# Side-chain changes in a minibinder against Cadherin-18

The target was a cadherin domain of human Cadherin-18, a member of a family of calcium-dependent cell adhesion proteins. The site spanned several strands and their adjoining loops, with aromatic side chains near the N-terminus and a more polar stretch near the C-terminus.

Target sequence: GWVWNQFFVLEEHMGPDPQYVGKLHSNSDKGDGSVKYILTGEGAGTIFIIDDTTGDIHSTKSLDREQKTHYVLHAQAIDRRTNKPLEPESEFIIKVQDINDNAPKF

Starting sequence of the 94-residue helical binder: SGGEDDAADAEIFRQIMENIEYIRQKVQNLDADELDEGQAINAVNNIAQLMKLAKRLKNPEYRRQAEEAIRDLIDLLAPYPIFEDDLAALRAQS

Here is the predicted structure of the unmutated complex.
């Protein structure tokens, strides 16, 4: 099963590198590369990019909590050799955290 | 202006406390042998983000409470060997 289903990111984007969001992890993943992680849903593939071997998710741009406070995504883990699901597809949430960076508008 | 800053800080404080509780529940509800590298990475990353968020609080009482709660969370995780090197690094950054 899926162990971690809520992630959060700061709306701040502090450098040239993508912001690390978190790691999807299936209990079926033995660390041998046999699992492919697939991310779908809001912002998948554009705002949020996943490494399909490790499950690591990064955001590619600054986020604005006033525009969107959370993103609803879906996680899949499949066996690379058979393309069969290892887990039921599961919903998870990426929450955007307010950093109060310059404007008292919340 | 002062009221708006307090409202923004209150919301940030609420978010910090919700996230602390989420991390606490995920770790406390797992057996020691079910806590793996992925979960540890997520917990440590979230704590680092909470530390950054707490430093943005302008109200000193909210900041004091948030920083205390984050330290309590780190202390809760410290006994698990999987966190040892990562939590030491977080404490050095504080």
């Amino acid at each position: 099963g899926w162990v971690w289903n809520q992630f959060f990111v700061l709306e701040e984007h502090m450098g040239p590198d993508p912001q690390y969001v978190g790691k999807l992890h299936s209990n079926s993943d033995k660390g041998d590369g046999s699992v492919k992680y697939i991310l779908t849903g809001e912002g998948a593939g554009t705002i949020f990019i996943i490494d399909d071997t490790t499950g690591d998710i990064h955001s590619t741009k600054s986020l604005d909590r006033e525009q969107k406070t959370h993103y609803v995504l879906h996680a899949q883990a499949i066996d690379r050799r058979t393309n069969k699901p290892l887990e039921p597809e599961s919903e998870f949430i990426i929450k955007v955290q307010d950093i109060n960076d310059n404007a008292p508008k919340f | 202006s002062g009221g708006e800053d307090d409202a923004a800080d209150a919301e940030i404080f609420r978010q910090i406390m919700e996230n602390i509780e989420y991390i606490r529940q995920k770790v406390q509800n797992l057996d020691a042998d079910e806590l793996d590298e992925g979960q540890a990475i997520n917990a440590v990353n979230n704590i680092a983000q909470l530390m950054k968020l707490a430093k943005r609080l302008k109200n000193p009482e909210y900041r004091r409470q948030a920083e205390e709660a984050i330290r309590d969370l780190i202390d809760l995780l410290a006994p698990y060997p999987i966190f040892e090197d990562d939590l030491a690094a977080l404490r050095a950054q504080s």

The binder's first two helices lay across the site, from target Trp4 past Phe8 to Asp98 and Ile99. Each round altered the best design so far, called the baseline. All structures and binding outcomes were computed rather than measured.

## Round 1: A8I and L53E

Binder Ala8, in helix 1, only grazed target Asn100, while Leu53, in helix 2, rested against target Leu10 and Ile99. With A8I and L53E, predicted binding deteriorated sharply from the baseline, and no reliable complex emerged. A carboxylate probably suited those hydrophobic neighbours poorly, but this round could not separate the two changes.

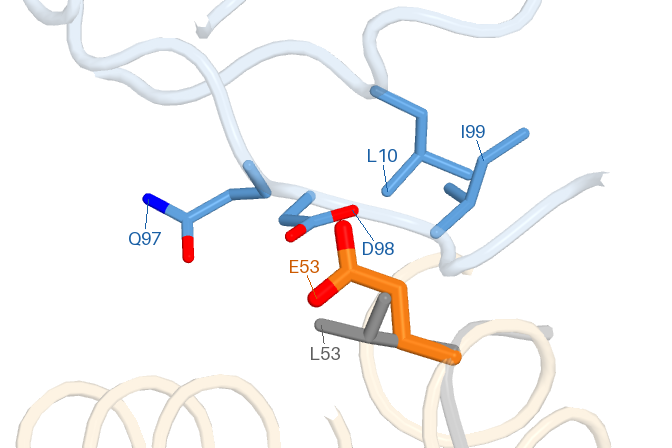
L53E laid onto the earlier pose, with the old side chain gray, the new one orange, and target Leu10, Gln97, Asp98 and Ile99 blue. Throughout, dashed lines are the polar contacts of just the one model drawn; a bond that most other predictions lack is treated as absent in the text.

## Round 2: E11R

E11R reversed the charge of binder Glu11, in helix 1, which formed a salt bridge with target Arg65. The variant was predicted to perform much like the baseline and was not kept. Arg11 sat near the like charge of target Arg65 but paired with target Asp98. With both charges nearby, repulsion and attraction may have roughly cancelled.

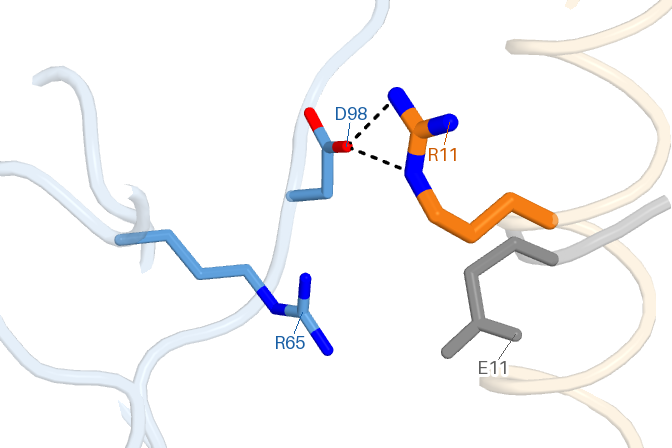
E11R beside target Arg65 and Asp98.

## Round 3: Q39M and N42Y

Binder Gln39 and Asn42, in helix 2, both touched target Trp4. Asn42 also contacted target Phe7 and Lys23, hydrogen-bonding to the latter's backbone. The computed verdict on Q39M with N42Y was a severely impaired binder, which could not be placed with confidence. Tyrosine may have been too bulky for a position so close to the target backbone, although methionine could also have contributed.

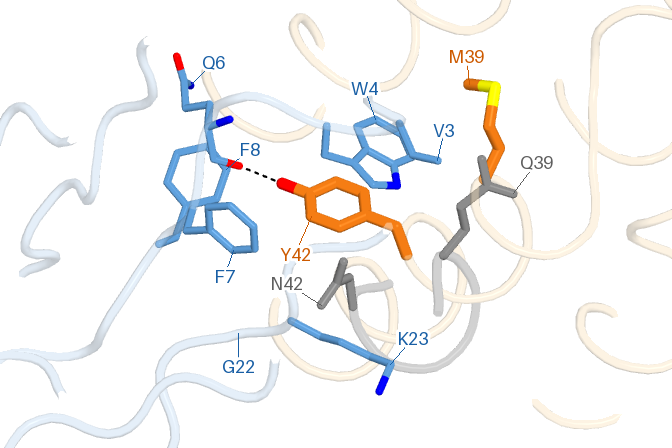
Q39M and N42Y near target Trp4, Phe7 and Lys23.

## Round 4: L53R

Binder Leu53 offered only nonpolar contact to target Leu10 and Ile99. Once L53R was introduced, the design became a tighter binder in prediction, and it was adopted as the baseline.

Arg53 preserved both contacts and added hydrogen bonds to target Gln97 and the backbone of Asp98. Arginine combines a hydrocarbon stem with a polar tip, so it probably did leucine's job while reaching partners that leucine could not use. The gain came despite salt bridges lost elsewhere.

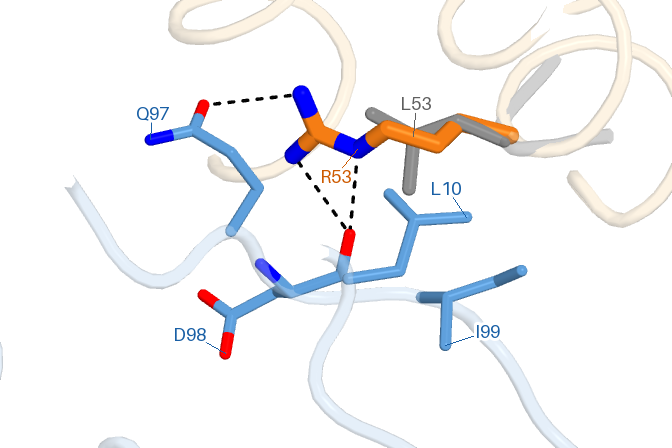
L53R among target Leu10, Gln97, Asp98 and Ile99.

## Round 5: Q15R and R53E

Binder Gln15, in helix 1, hydrogen-bonded to the side chain and backbone of target Asp98, whose backbone also engaged binder Arg53. With Q15R and R53E, modelled binding fell far below the baseline, leaving no dependable pose. Disturbing both partners of Asp98 was a plausible cause, with each change's share unknown.

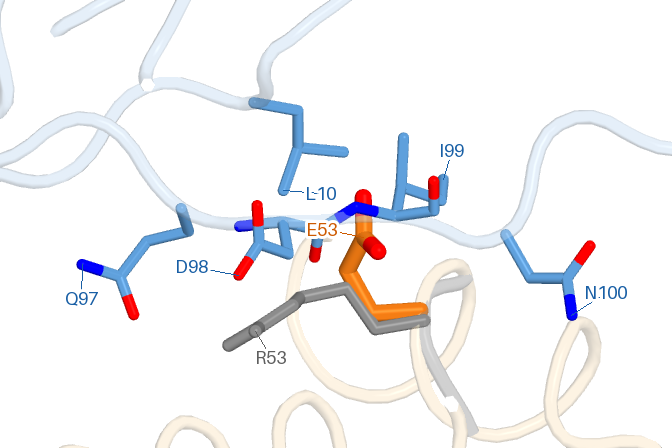
R53E laid onto the earlier pose near target Leu10, Gln97, Asp98 and Ile99.

## Round 6: N19M and N46I

Binder Asn19, in helix 1, and Asn46, in helix 2, both lay against target Phe8, and Asn19 hydrogen-bonded to target Gln97. Carrying N19M and N46I, the binder was predicted to underperform the baseline by a wide margin, and its placement was uncertain. Hydrophobic side chains ordinarily suit an aromatic neighbour, so the contacts offered no clear explanation.

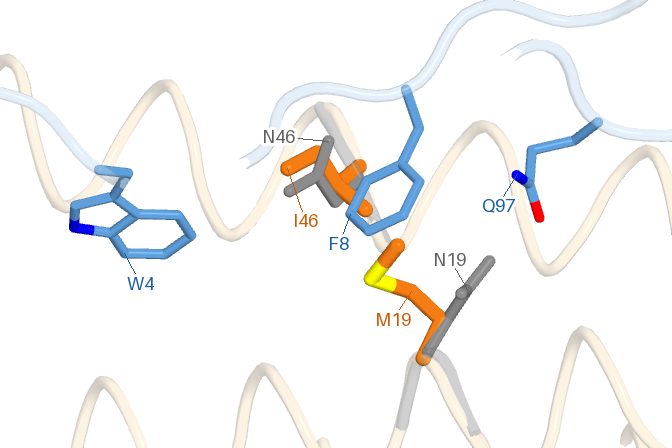
N19M and N46I laid onto the earlier pose beside target Trp4, Phe8 and Gln97.

## Round 7: Q15M

Q15M replaced the binder glutamine that held target Asp98 by both side chain and backbone. The prediction was a greatly impaired binder with no well-defined docking position. Methionine is similar in size to glutamine but lacks its amide, which suggested that hydrogen bonding mattered more here than filling space.

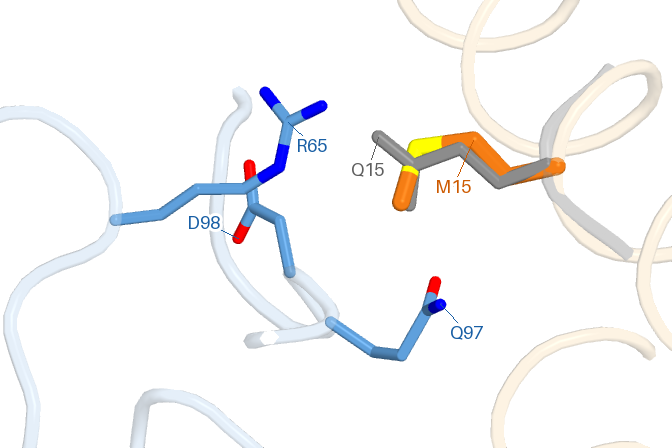
Q15M with target Arg65, Gln97 and Asp98.

## Round 8: Q15N and A43Q

Q15N shortened the same binder side chain at target Asp98, and A43Q enlarged a helix 2 residue lying against target Trp4. Once both were introduced, the design became a much weaker binder in the model, without a trustworthy pose. The shorter amide may have fallen short of its partner, the glutamine may have crowded the tryptophan, or both.

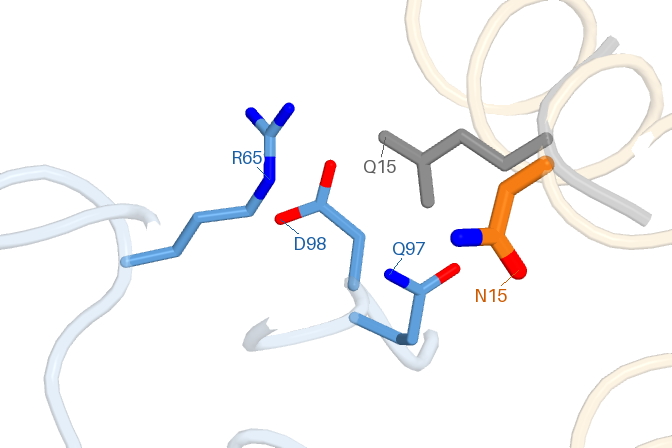
Q15N laid onto the earlier pose near target Arg65, Gln97 and Asp98.

## Round 9: I41K

Binder Ile41, in helix 2, leaned on target Tyr20 and Lys23. With I41K, predicted binding held steady, and the baseline was retained. Lys41 still touched Tyr20 but exchanged the Lys23 contact for a salt bridge with target Asp56. The trade was apparently about even, perhaps because water competes effectively for charged groups.

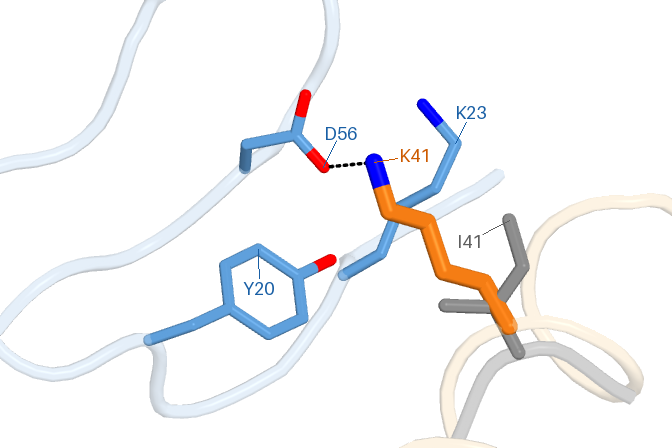
I41K with target Tyr20, Lys23 and Asp56.

## Round 10: N42D

Binder Asn42 sat against target Trp4 and Phe7 and hydrogen-bonded to the backbone of target Lys23. The N42D variant was computed to underperform the baseline badly, and no convincing complex formed. Aspartate has nearly the same shape, so the likely problems were the loss of a hydrogen-bond donor and a negative charge beside aromatic rings.

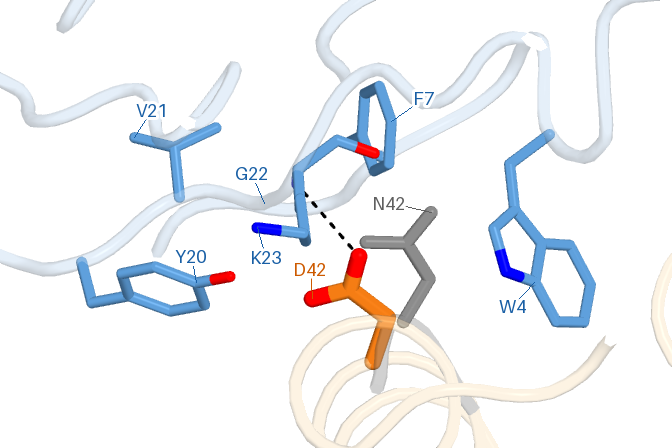
N42D near target Trp4, Phe7 and Lys23.

## Round 11: I12L

Binder Ile12, in helix 1, nestled against target Asp98, Ile99 and Asn100. For I12L, the modelled verdict was a heavily impaired binder whose position on the target was unresolved. Leucine differs from isoleucine only in where it branches, so this spot seemed to depend on shape.

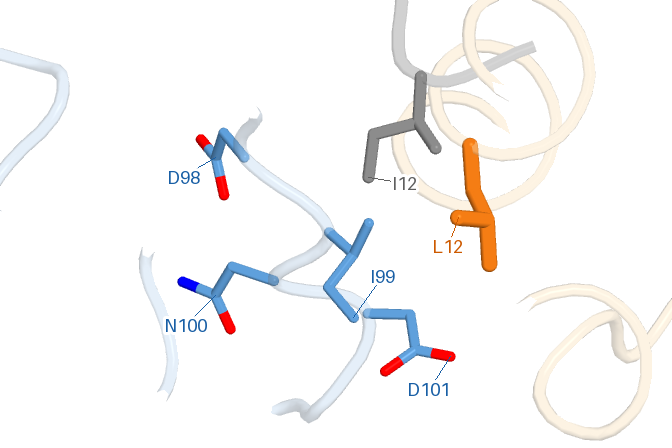
I12L beside target Asp98, Ile99, Asn100 and Asp101.

## Round 12: N19M and L30I

Binder Asn19 touched target Phe8 and hydrogen-bonded to Gln97, whereas Leu30, in a binder loop, had no consistent target contact. Once N19M and L30I were introduced, the design was predicted to bind more tightly, and both joined L53R in the baseline.

Met19 kept the Phe8 contact without the hydrogen bond, and Ile30 reached target Val3. Binder Asp36 and Gln39 gained hydrogen bonds to target His25 and Trp4, respectively. Better nonpolar contact at either changed position could explain the gain. Since Met19 was accommodated here, N46I became the likelier source of trouble in round 6.

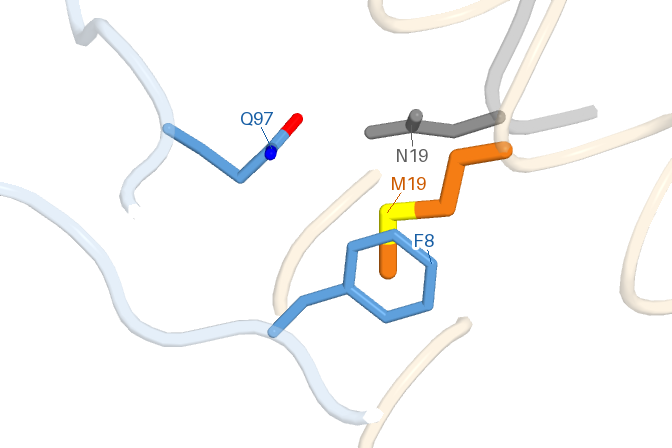
N19M with target Phe8 and Gln97.

## Round 13: R53E

Binder Arg53 contacted target Leu10 and hydrogen-bonded to target Gln97 and the Asp98 backbone. With R53E alone, computed binding deteriorated steeply, and no reliable pose remained. Glutamate cannot donate hydrogen bonds as arginine does, and it would bring negative charge near Asp98 and a hydrophobic patch. That interpretation also fitted rounds 1 and 5.

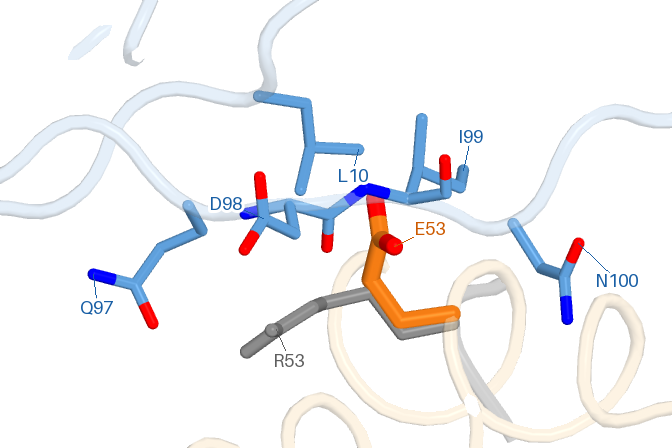
R53E laid onto the earlier pose among target Leu10, Gln97, Asp98 and Ile99.

## Round 14: K26V

Binder Lys26, in helix 1, lay against target Val3 and Trp4 and hydrogen-bonded to the Val3 backbone. With K26V, the binder was predicted to outperform the baseline, and the change was carried forward. Val26 retained only the Trp4 contact, while binder Asp36 settled against target His25. A compact, uncharged group beside the indole ring was probably worth more than the lost hydrogen bond.

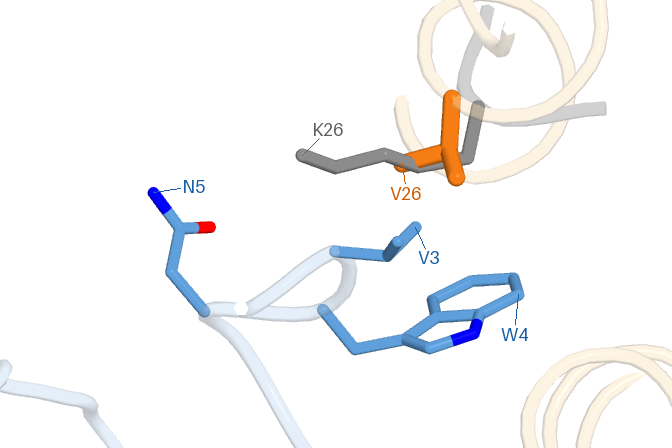
K26V near target Val3, Trp4 and Asn5.

## Round 15: V26S

V26S put a small polar residue where binder Val26 met target Trp4. The predicted result was a binder far poorer than the baseline. Ser26 still touched Trp4, but the binder lost hydrogen bonds to target His25 and Asn27 and its salt bridge with target Arg65. Valine's nonpolar surface may have steadied the wider interface in a way serine could not.

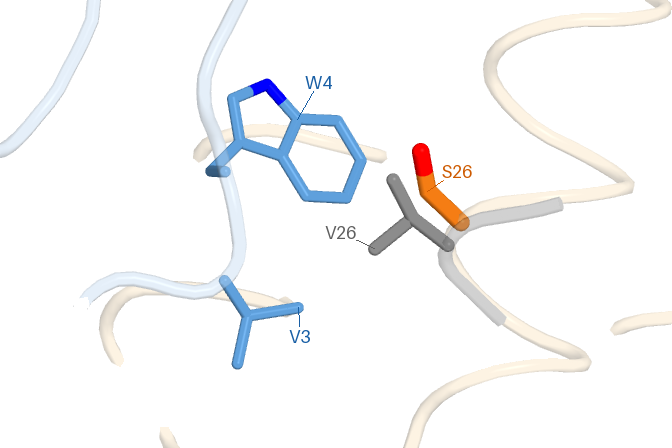
V26S beside target Val3 and Trp4.

## Round 16: I12L

In the updated baseline, binder Ile12 still rested on target Asp98, Ile99 and Asn100. Once I12L was introduced, the design became a weaker binder in prediction, though the drop was smaller than in round 11. Leu12 made no persistent target contact, and binder Gln15 lost its hydrogen bond to the Asp98 side chain. This supported the inference that isoleucine's branching fitted the target loop.

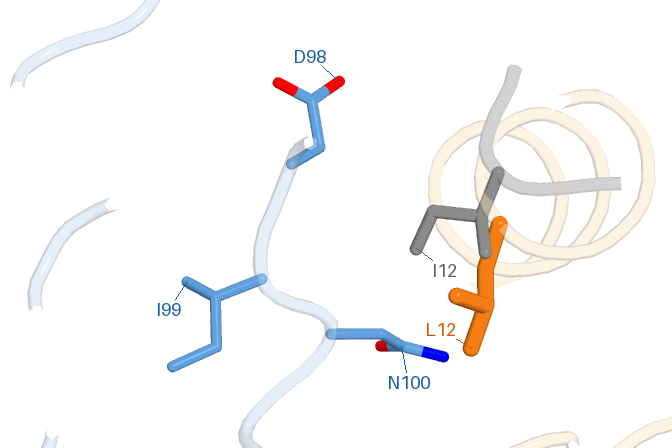
I12L with target Asp98, Ile99 and Asn100.

## Round 17: Q39D and K52I

Binder Gln39 touched target Val3 and His25 and hydrogen-bonded to Asn27 and the His25 backbone, while its own backbone bonded to target Trp4. Binder Lys52, also in helix 2, lay along target Leu10 and Ile99 and paired with Glu12. With Q39D and K52I, modelled binding declined from the baseline.

Asp39 made only a hydrogen bond to Trp4, and Ile52 touched only Leu10. Both shorter side chains gave up polar partners, so either could have been responsible.

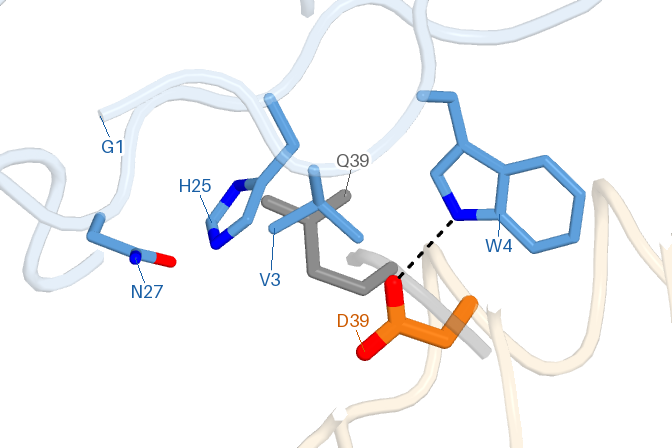
Q39D near target Val3, Trp4, His25 and Asn27.

## Round 18: Q39D and A88R

Q39D again replaced the binder glutamine that reached target His25 and Asn27, while A88R altered a helix 4 residue with no lasting target contact. The variant was predicted to fall far short of the baseline.

Asp39 again bonded only to target Trp4, and Arg88 found no regular partner on the target. Q39D was the common suspect in this round and the previous one, but it was never tested alone, and the contacts did not clearly explain the larger drop here.

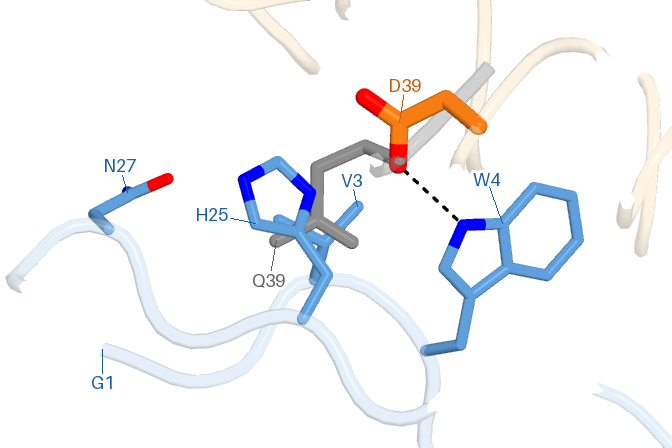
Q39D with target Gly1, Val3, Trp4, His25 and Asn27.

## The final design: N19M, K26V, L30I and L53R

The best design was the baseline established in round 14, which was predicted to bind far better than the start and had a confidently modelled interface.

Final sequence: SGGEDDAADAEIFRQIMEMIEYIRQVVQNIDADELDEGQAINAVNNIAQLMKRAKRLKNPEYRRQAEEAIRDLIDLLAPYPIFEDDLAALRAQS

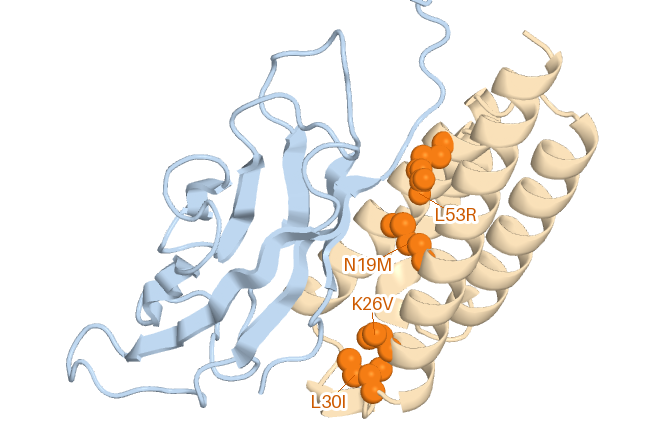
The final complex, with the target pale blue, the binder pale orange and the side chains that differ from the start as orange spheres.

## What the predictions favored

Around target Val3, Trp4 and Phe8, the predictions favored nonpolar contact: valine at binder position 26, and Met19 with Ile30, which were supported only as a pair. Binder Tyr22, Ile23 and Ala43 also lined this patch. Beside it, the favored designs kept neutral amides at binder positions 39 and 42, which hydrogen-bonded to the target backbone at His25 and Lys23.

Along target Gln97 to Asn100, the predictions favored isoleucine's shape at binder position 12, glutamine's amide at 15, and arginine at 53, which combined nonpolar contact with hydrogen bonding. New salt bridges from binder positions 11 and 41 brought no clear predicted benefit.

The clearest binder residues to avoid were Glu53, Asp42, Met15, Leu12 and Ser26. Asp39, Tyr42, Gln43 and Ile46 were also suspect, but appeared only in paired changes. Overall, the modelled target preferred well-fitted nonpolar groups at its aromatic patch and hydrogen-bonding side chains along its exposed backbone.